The target was a RusA family crossover junction endodeoxyribonuclease from Sutterella, possibly just one domain of it, and the binder was a 113-residue nanobody. All structures and binding outcomes here came from computational prediction; none was measured.

Target sequence: MHIFVEGEPQGKARPRVVRGHAYTPQKTRDYERLIASTFKQAAFREGFKPIKGPVELTIIARFPVPKSYSKKRREACLRGCEQPTKKPDFDNIAKACGDSLNGLAYDDDSQIVKSTITKIYHQIPGIDVFITSYKPDDS

Starting nanobody: EVQLVESGGGVVQPGGSLRLSCVASRIDFSIFISAWYRQTPGNQRDWLATIFHKDEITYADSVKGRFTVSRDNAKNTVYLQMNSLRPEDTALYYCRDFRGDYWGQGTLVTVSS

Modelled complex:
């Protein structure tokens, strides 16, 4: 199943400690809720059944081109001549996405046995998430 | 300026095969991320498969084992080989490039008994 979640890619933030209390920033919680709600709507429309076995999770992270870039450089980014090499880190994106789908696409993200993340520049920032059953005899 | 052109659609009997082509222009194919989708009337486009720049391919569960994606970088072409076609595979088939949100015009596949 494929979903698109609009908005600049976010990673799972490390909990911040304020006066000895750990908390997750609200921006991170709101993003995870958006992923979950987007998945729920698509899953309902498509009759998606939670995957019981191994899962493959594939992500395309679409980053905005920095506003400071020239028009020429922006066009090169959008054609794929440059790649985004900025935060959030790829593992933090995967963690945010994987955690958001717990109890929805699968019971637990430990079921994810293969994951691929690709960062690209794009006019419409967001993440494309592809959720599929992993089959060892597939190429 | 960028164009994606699908071809190879047509009418085929159930159990038959078709090979779709997607030819791109004015794109650097060595780093493309391309995908195939299909659409039936009144429905959203359904994702079928994605091919990455290292020729790693991910298939939707609904088409695994029947559909195969391949790429010929020398011809700027991505292929969709469709085997064991069923009436429910009748749709308008689109190729897509994820870097610039480019889409083709689509090619119609009709599977009828």
């Amino acid at each position: 199943m494929h979903i698109f979640v609009e908005g600049e890619p976010q990673g799972k933030a490390r909990p911040r400690v304020v006066r000895g209390h750990a908390y997750t920033p609200q921006k991170t919680r709101d993003y995870e809720r958006l992923i979950a709600s987007t998945f729920k709507q698509a899953a309902f429309r498509e009759g998606f059944k939670p995957i019981k076995g191994p899962v493959e999770l594939t992500i395309i992270a679409r980053f905005p081109v920095p506003k400071s870039y020239s028009k020429k450089r922006r066009e090169a980014c959008l054609r794929g001549c440059e790649q985004p090499t900025k935060k959030p880190d790829f593992d933090n994106i995967a963690k945010a996405c994987g955690d958001s789908l717990n109890g929805l696409a699968y019971d637990d993200d430990s079921q994810i046995v293969k994951s691929t993340i690709t960062k690209i520049y794009h006019q419409i920032p967001g993440i494309d998430v592809f959720i599929t059953s992993y089959k060892p005899d597939d190429s | 300026e960028v164009q994606l052109v699908e071809s190879g659609g047509g009418v085929v009997q159930p159990g038959g095969s078709l090979r779709l082509s997607c030819v791109a222009s004015r794109i650097d194919f060595s780093i493309f991320i391309s995908a195939w989708y299909r659409q039936t009337p009144g429905n959203q486009r359904d994702w079928l498969a994605t091919i990455f720049h290292k020729d790693e391919i991910t298939y939707a569960d609904s088409v695994k084992g029947r559909f195969t994606v391949s790429r010929d970088n020398a011809k700027n072409t991505v292929y969709l080989q469709m085997n064991s076609l069923r009436p429910e595979d009748t749709a308008l088939y689109y190729c897509r490039d994820f870097r610039g949100d480019y889409w083709g015009q689509g090619t119609l596949v009709t599977v009828s008994s």

Residues are numbered sequentially along each chain, not by an antibody scheme.

The starting design lay against the target's strands. The binder's Ile33 (CDR1), Phe52 (CDR2) and Phe98 (CDR3) converged on target Ile60. From the framework, Trp47 packed against target Met1, His2, Phe130 and Thr132, Tyr37 hydrogen-bonded to target His2, and Asp61 and Lys64 hydrogen-bonded to target Ser133. Each candidate was made from, and compared with, the best design so far, called the parent.

## Candidate 1: Ile33Arg and Phe98Ile

Binder Ile33 packed on target Ile60. Phe98 lay against target Ile60, Asp128 and Phe130, with a backbone hydrogen bond to His122. When binding was assessed, the variant was predicted to bind far less strongly than the parent. No reliable pose emerged. A charge beside Ile60 and a shorter side chain at 98 could each have spoiled the nonpolar packing.

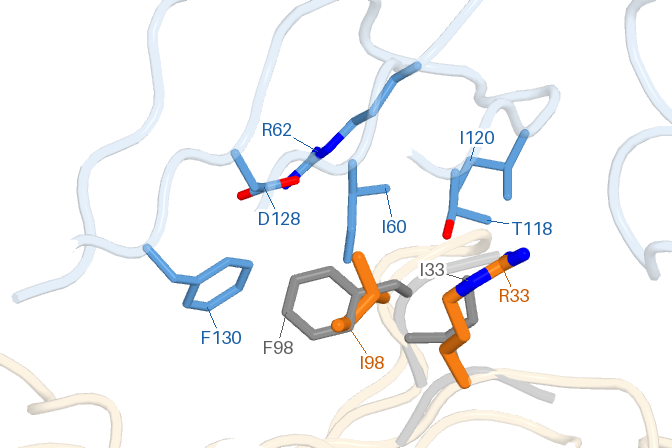
Ile33Arg and Phe98Ile overlaid on the parent's pose near target Ile60, Asp128 and Phe130, with old side chains gray, new ones orange and target residues blue. Dashes in these pictures mark polar contacts in a single prediction; the description keeps to bonds found in a majority of the models.

## Candidate 2: Ile33Ser

This mutation replaced only the CDR1 isoleucine resting on target Ile60. The binder bearing it was predicted to stick far worse than the parent and could not be placed with confidence. Small, polar serine probably left that hydrophobic surface poorly covered.

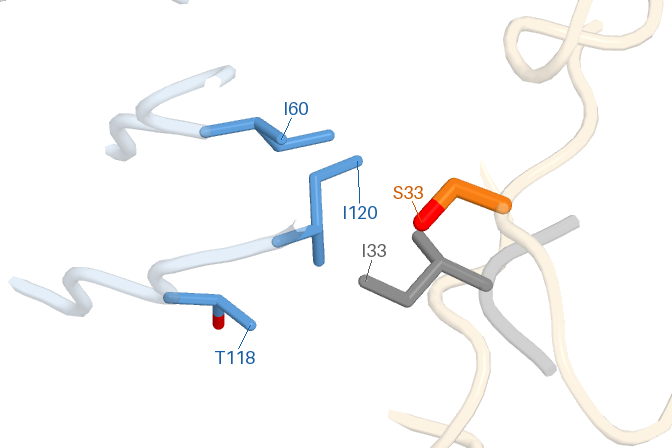
Ile33Ser near target Ile60, Thr118 and Ile120.

## Candidate 3: Phe32Arg and Asp101Arg

Binder Phe32 (CDR1) grazed target Arg79, and Asp101 (CDR3) grazed target His122 and Ile124. Modeling suggested that the binder lost much of its affinity, and its placement became uncertain. Such light contacts explained little, although added positive charge may have suited a site containing Arg62 and Arg79 poorly.

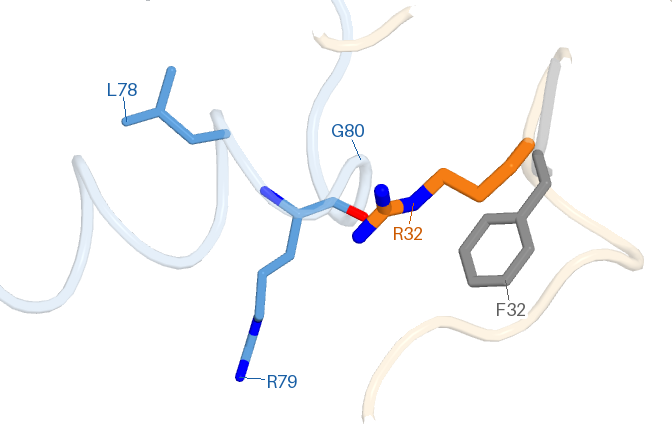
Phe32Arg overlaid on the parent's pose near target Leu78, Arg79 and Gly80.

## Candidate 4: Phe98Leu and Arg99Asn

In CDR3, Phe98 covered target Ile60, Asp128 and Phe130, while Arg99 packed on target Gly80 and Ile120. With these mutations in place, the parent was predicted to be by far the better binder. The variant had no dependable pose. Both side chains had shortened, possibly thinning the loop's packing, but their effects could not be separated.

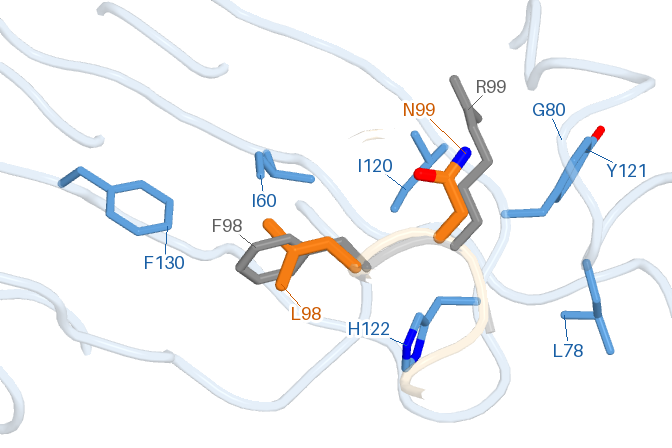
Phe98Leu and Arg99Asn near target Ile60, Gly80, Ile120 and Phe130.

## Candidate 5: Thr58Leu and Phe98Tyr

The binder's Thr58 (CDR2) brushed the target's Glu56, Thr58 and Thr132, and Phe98 sat on target Ile60, Asp128 and Phe130. After these mutations, the binder was predicted to bind about as before, so the parent stayed. Leu58 packed on target Thr58, Phe130 and Thr132. Tyr98 kept Ile60, Asp128 and the His122 backbone bond but lost Phe130, while binder Arg99 gained packing on target Arg79. Gains and losses may have canceled.

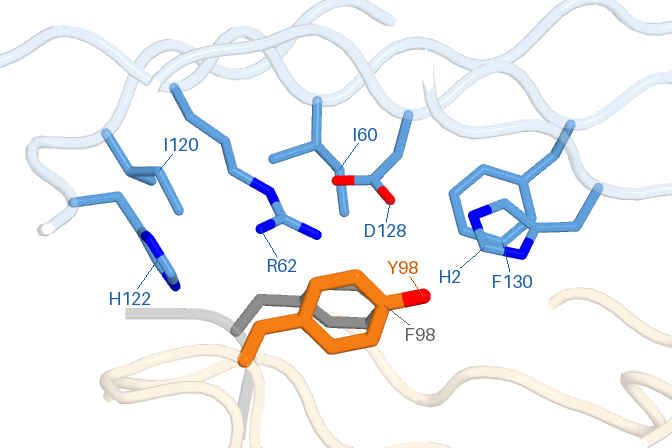
Phe98Tyr near target Ile60, His122, Asp128 and Phe130.

## Candidate 6: Arg99Leu and Asp101Tyr

Binder Arg99 lay on target Gly80 and Ile120, and Asp101 lightly met target His122 and Ile124. Relative to the parent, the pair made a far poorer predicted binder, with no trustworthy pose. As in candidate 3, the acid at 101 had gone, which made its loss a suspect, though neither candidate isolated it.

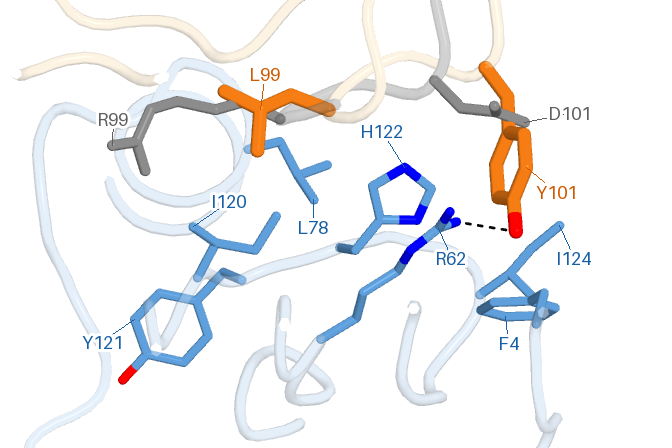
Arg99Leu and Asp101Tyr near target Arg62, Ile120, His122 and Ile124.

## Candidate 7: Ile33Met and Ile57His

Binder Ile33 rested on target Ile60, whereas Ile57 (CDR2) had no consistent contact. On assessment, the variant was predicted to bind less strongly than the parent. Met33 still packed on Ile60, His57 stayed clear of the target, and binder Arg99 gained a hydrogen bond to the backbone of target Arg79. The contacts did not explain the loss; flexible methionine may have fitted less snugly than isoleucine.

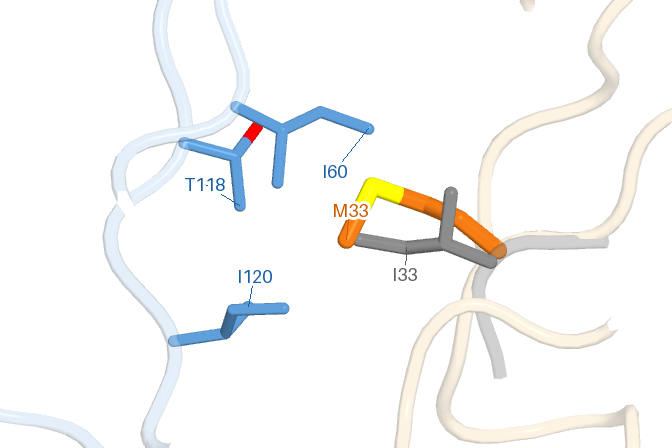
Ile33Met near target Ile60, Thr118 and Ile120.

## Candidate 8: Phe52Tyr and Tyr59His

In CDR2, Phe52 packed on target Thr58 and Ile60, and Tyr59 skimmed target Thr132. The binder carrying both mutations was predicted to stick worse than the parent. Tyr52 and His59 made the same contacts as their predecessors, leaving the cause unclear. A hydroxyl brought close to nonpolar Ile60 was one possible cost.

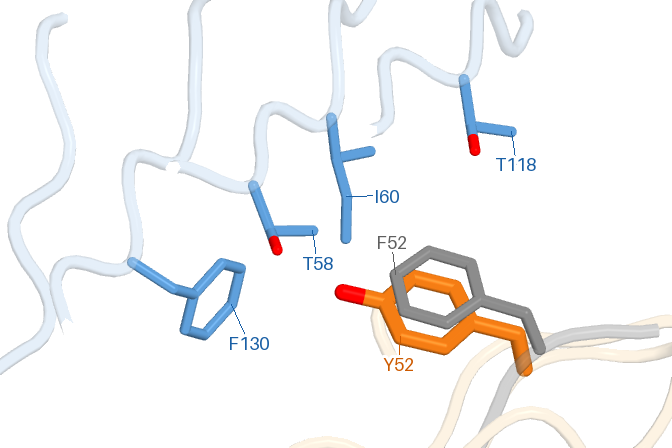
Phe52Tyr near target Thr58, Ile60 and Phe130.

## Candidate 9: Ile31Leu and Ile33Trp

In CDR1, Ile31 brushed target Arg79 and Gly80, and Ile33 packed on target Ile60. Modeling suggested a large loss of affinity and gave no convincing pose. Tryptophan may have been too bulky for the space beside Ile60, although Ile31Leu could also have contributed.

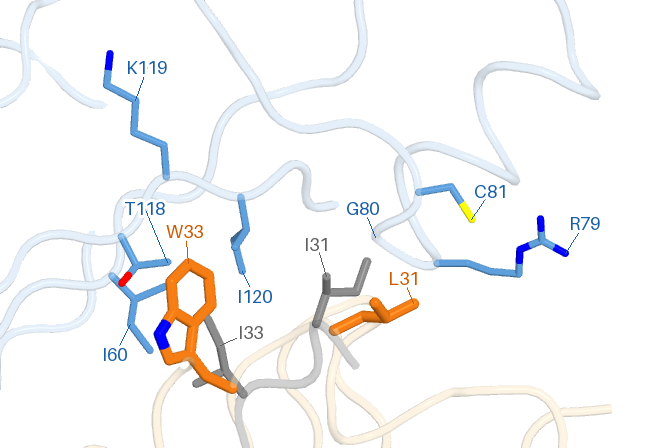
Ile31Leu and Ile33Trp overlaid on the parent's pose near target Ile60, Arg79, Gly80 and Ile120.

## Candidate 10: Ile57Leu and Phe98Glu

Binder Ile57 made no lasting contact, while Phe98 lay on target Ile60, Asp128 and Phe130. Once both were mutated, the parent was predicted to be much the better binder, and the variant's position was unresolved. Glutamate would have put a charge against hydrophobic residues and near acidic Asp128, making it the likelier cause.

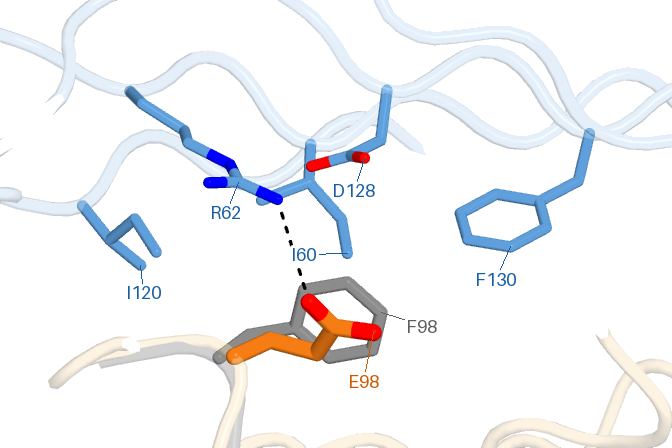
Phe98Glu near target Ile60, Arg62, Asp128 and Phe130.

## Candidate 11: Glu56Ser and Phe98Met

The binder's Glu56 (CDR2) formed a salt bridge with target Lys114 and a hydrogen bond with Thr116, but also sat near the target's own Glu56. Phe98 packed on target Ile60, Asp128 and Phe130. After these mutations, the binder was predicted to bind more tightly, and it became the parent.

Ser56 made no stable contact. Met98 retained Ile60, Asp128 and the backbone bond to His122, but not Phe130. Relief of repulsion between the glutamates may have outweighed the lost salt bridge, and unbranched methionine may have fitted where leucine and isoleucine did not. Neither mutation was tested alone.

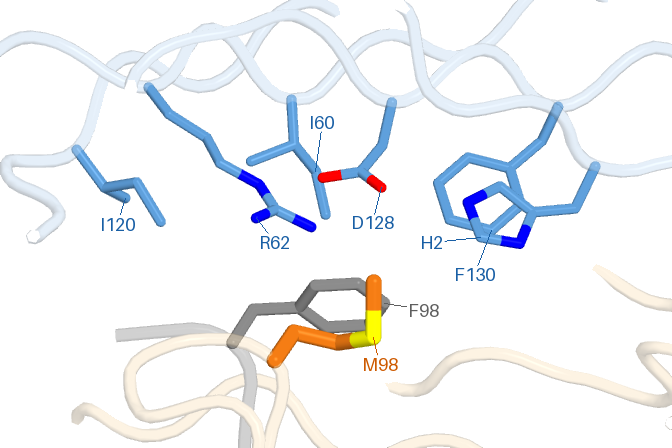
Phe98Met near target Ile60, Asp128 and Phe130.

## Candidate 12: Gly100Leu

Binder Gly100 (CDR3) made only glancing contact with target His122. Relative to the parent, Gly100Leu gave a better predicted binder and was carried forward. Leu100 packed on Leu78 in a target helix, probably adding hydrophobic contact that glycine, lacking a side chain, could not supply.

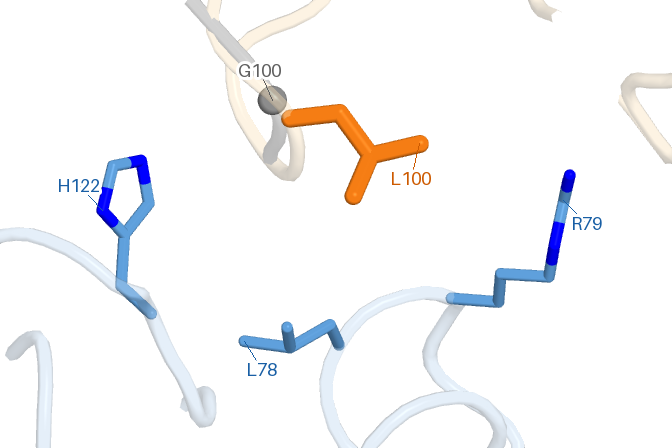
Gly100Leu near target Leu78, Arg79 and His122.

## Candidate 13: Thr58Lys and Arg96Glu

Binder Thr58 grazed target Thr58 and Thr132, and Arg96 (CDR3) sat near the like charge of target Arg62. The variant was predicted to bind far less strongly than the parent and had no credible pose. Reversing the charge at 96 looked complementary, yet the pair brought no benefit. Lysine may have suited the area near target Phe130 poorly, or Arg96 may have supported its own loop.

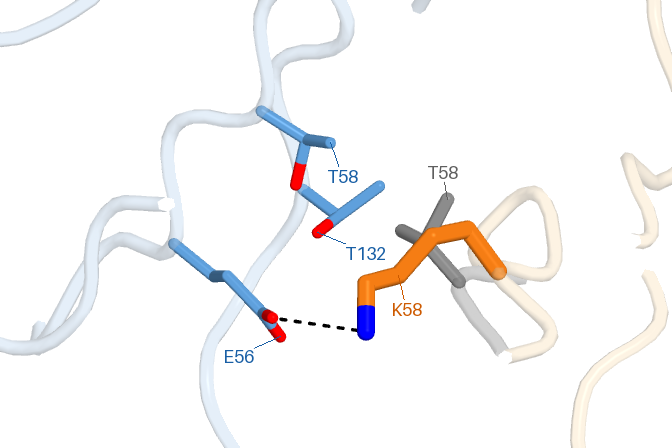
Thr58Lys near the target's Glu56, Thr58 and Thr132.

## Candidate 14: Asp101Ser

In this parent, binder Asp101 formed a salt bridge with target Arg62 and both packed against and hydrogen-bonded to His122. The binder bearing Asp101Ser was predicted to stick far worse. Ser101 kept the hydrogen bond but lost the salt bridge and the packing. This single mutation suggested that the negative charge mattered, consistent with candidates 3 and 6.

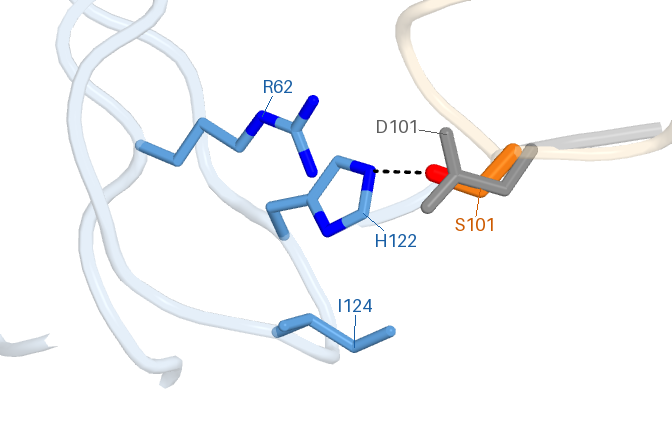
Asp101Ser near target Arg62, His122 and Ile124.

## Candidate 15: Phe32Ile

Binder Phe32 now packed on target Arg79. Modeling suggested that, upon Phe32Ile, the binder lost affinity. Ile32 made no persistent contact, and neighboring Ile33 lost its packing on target Ile60. The flat aromatic ring probably suited the arginine and helped hold CDR1 in place.

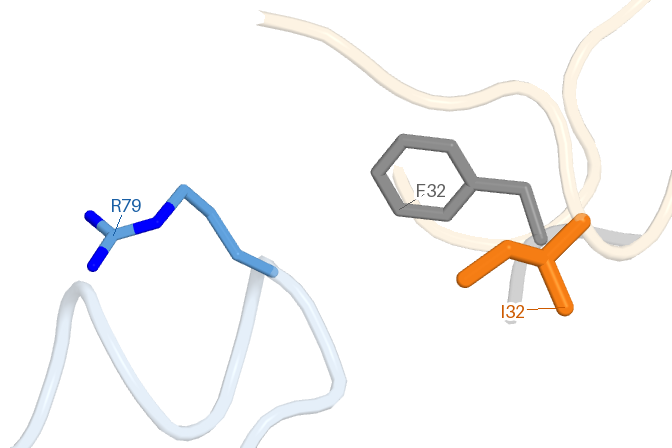
Phe32Ile beside target Arg79.

## Candidate 16: Thr58Ile and Arg99Asn

Binder Thr58 lightly touched target Thr58 and Thr132. Arg99 packed on target Gly80 and Ile120, with a backbone hydrogen bond to His122. With both mutated, the parent was predicted to be outperformed, and the variant replaced it.

Ile58 packed on target Thr58 and Phe130, while Asn99 kept only the backbone bond. Added hydrophobic packing was a plausible cause, though unproven: leucine at 58 had made similar contacts in candidate 5 without a net gain. Asn99 was evidently acceptable here, which pointed toward Phe98Leu, or the different parent, as the problem in candidate 4.

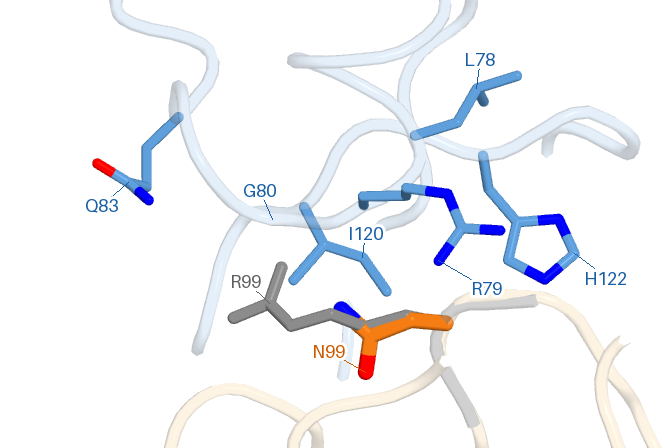
Arg99Asn near target Gly80, Ile120 and His122.

## Candidate 17: Leu100Ser

Binder Leu100 packed on target Leu78 and Arg79. After Leu100Ser, the binder was predicted to bind more loosely. Ser100 only brushed target His122, much as glycine had, supporting the inference that this position benefited from a nonpolar side chain long enough to reach the helix.

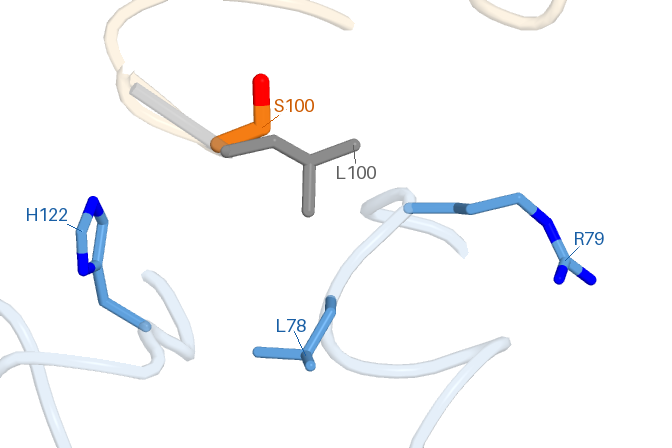
Leu100Ser near target Leu78, Arg79 and His122.

## Candidate 18: His53Arg and Asp101Thr

Binder His53 (CDR2) had no regular contact, while Asp101 paired with target Arg62 and hydrogen-bonded to His122. Relative to the parent, these mutations made a far poorer predicted binder. Arg53 stayed off the target, and Thr101 merely grazed His122, Gln123 and Ile124. Binder Leu100 also lost target Leu78 and Arg79, and binder Arg26 lost its backbone hydrogen bond to Arg79. Removing the salt bridge probably loosened this whole side of the interface.

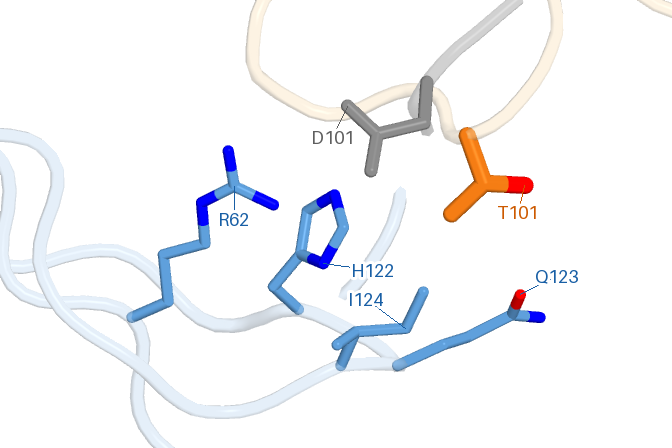
Asp101Thr near target Arg62, His122, Gln123 and Ile124.

## What the target wanted

The best design was candidate 16, carrying Glu56Ser, Thr58Ile, Phe98Met, Arg99Asn and Gly100Leu. Its modeled interface was confident, and it was predicted to bind far better than the starting nanobody.

Final nanobody: EVQLVESGGGVVQPGGSLRLSCVASRIDFSIFISAWYRQTPGNQRDWLATIFHKDSIIYADSVKGRFTVSRDNAKNTVYLQMNSLRPEDTALYYCRDMNLDYWGQGTLVTVSS

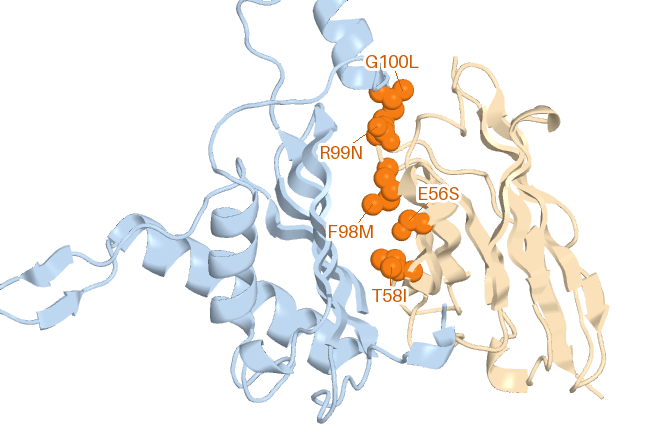
The whole final complex, with the target pale blue, the binder pale orange and side chains differing from the start as orange spheres.

The predictions favored nonpolar cover for the target's strands around Ile60 and Phe130: isoleucine at binder position 33, phenylalanine at 52, isoleucine at 58, and methionine or an aromatic ring at 98. On the helix, they favored Phe32 against target Arg79 and Leu100 against target Leu78 and Arg79. The clearest polar preference was for Asp101, paired with target Arg62 and His122. Positions 56 and 99 accepted small neutral residues, though only alongside other mutations. The framework contacts of Tyr37, Trp47, Asp61 and Lys64 persisted but were never tested.

The predictions argued against replacing Ile33 or Asp101, giving up the ring at 32, or shrinking Leu100. With less certainty, because these mutations came in pairs, they also disfavored leucine or isoleucine at 98 and charged side chains at 58 or 98.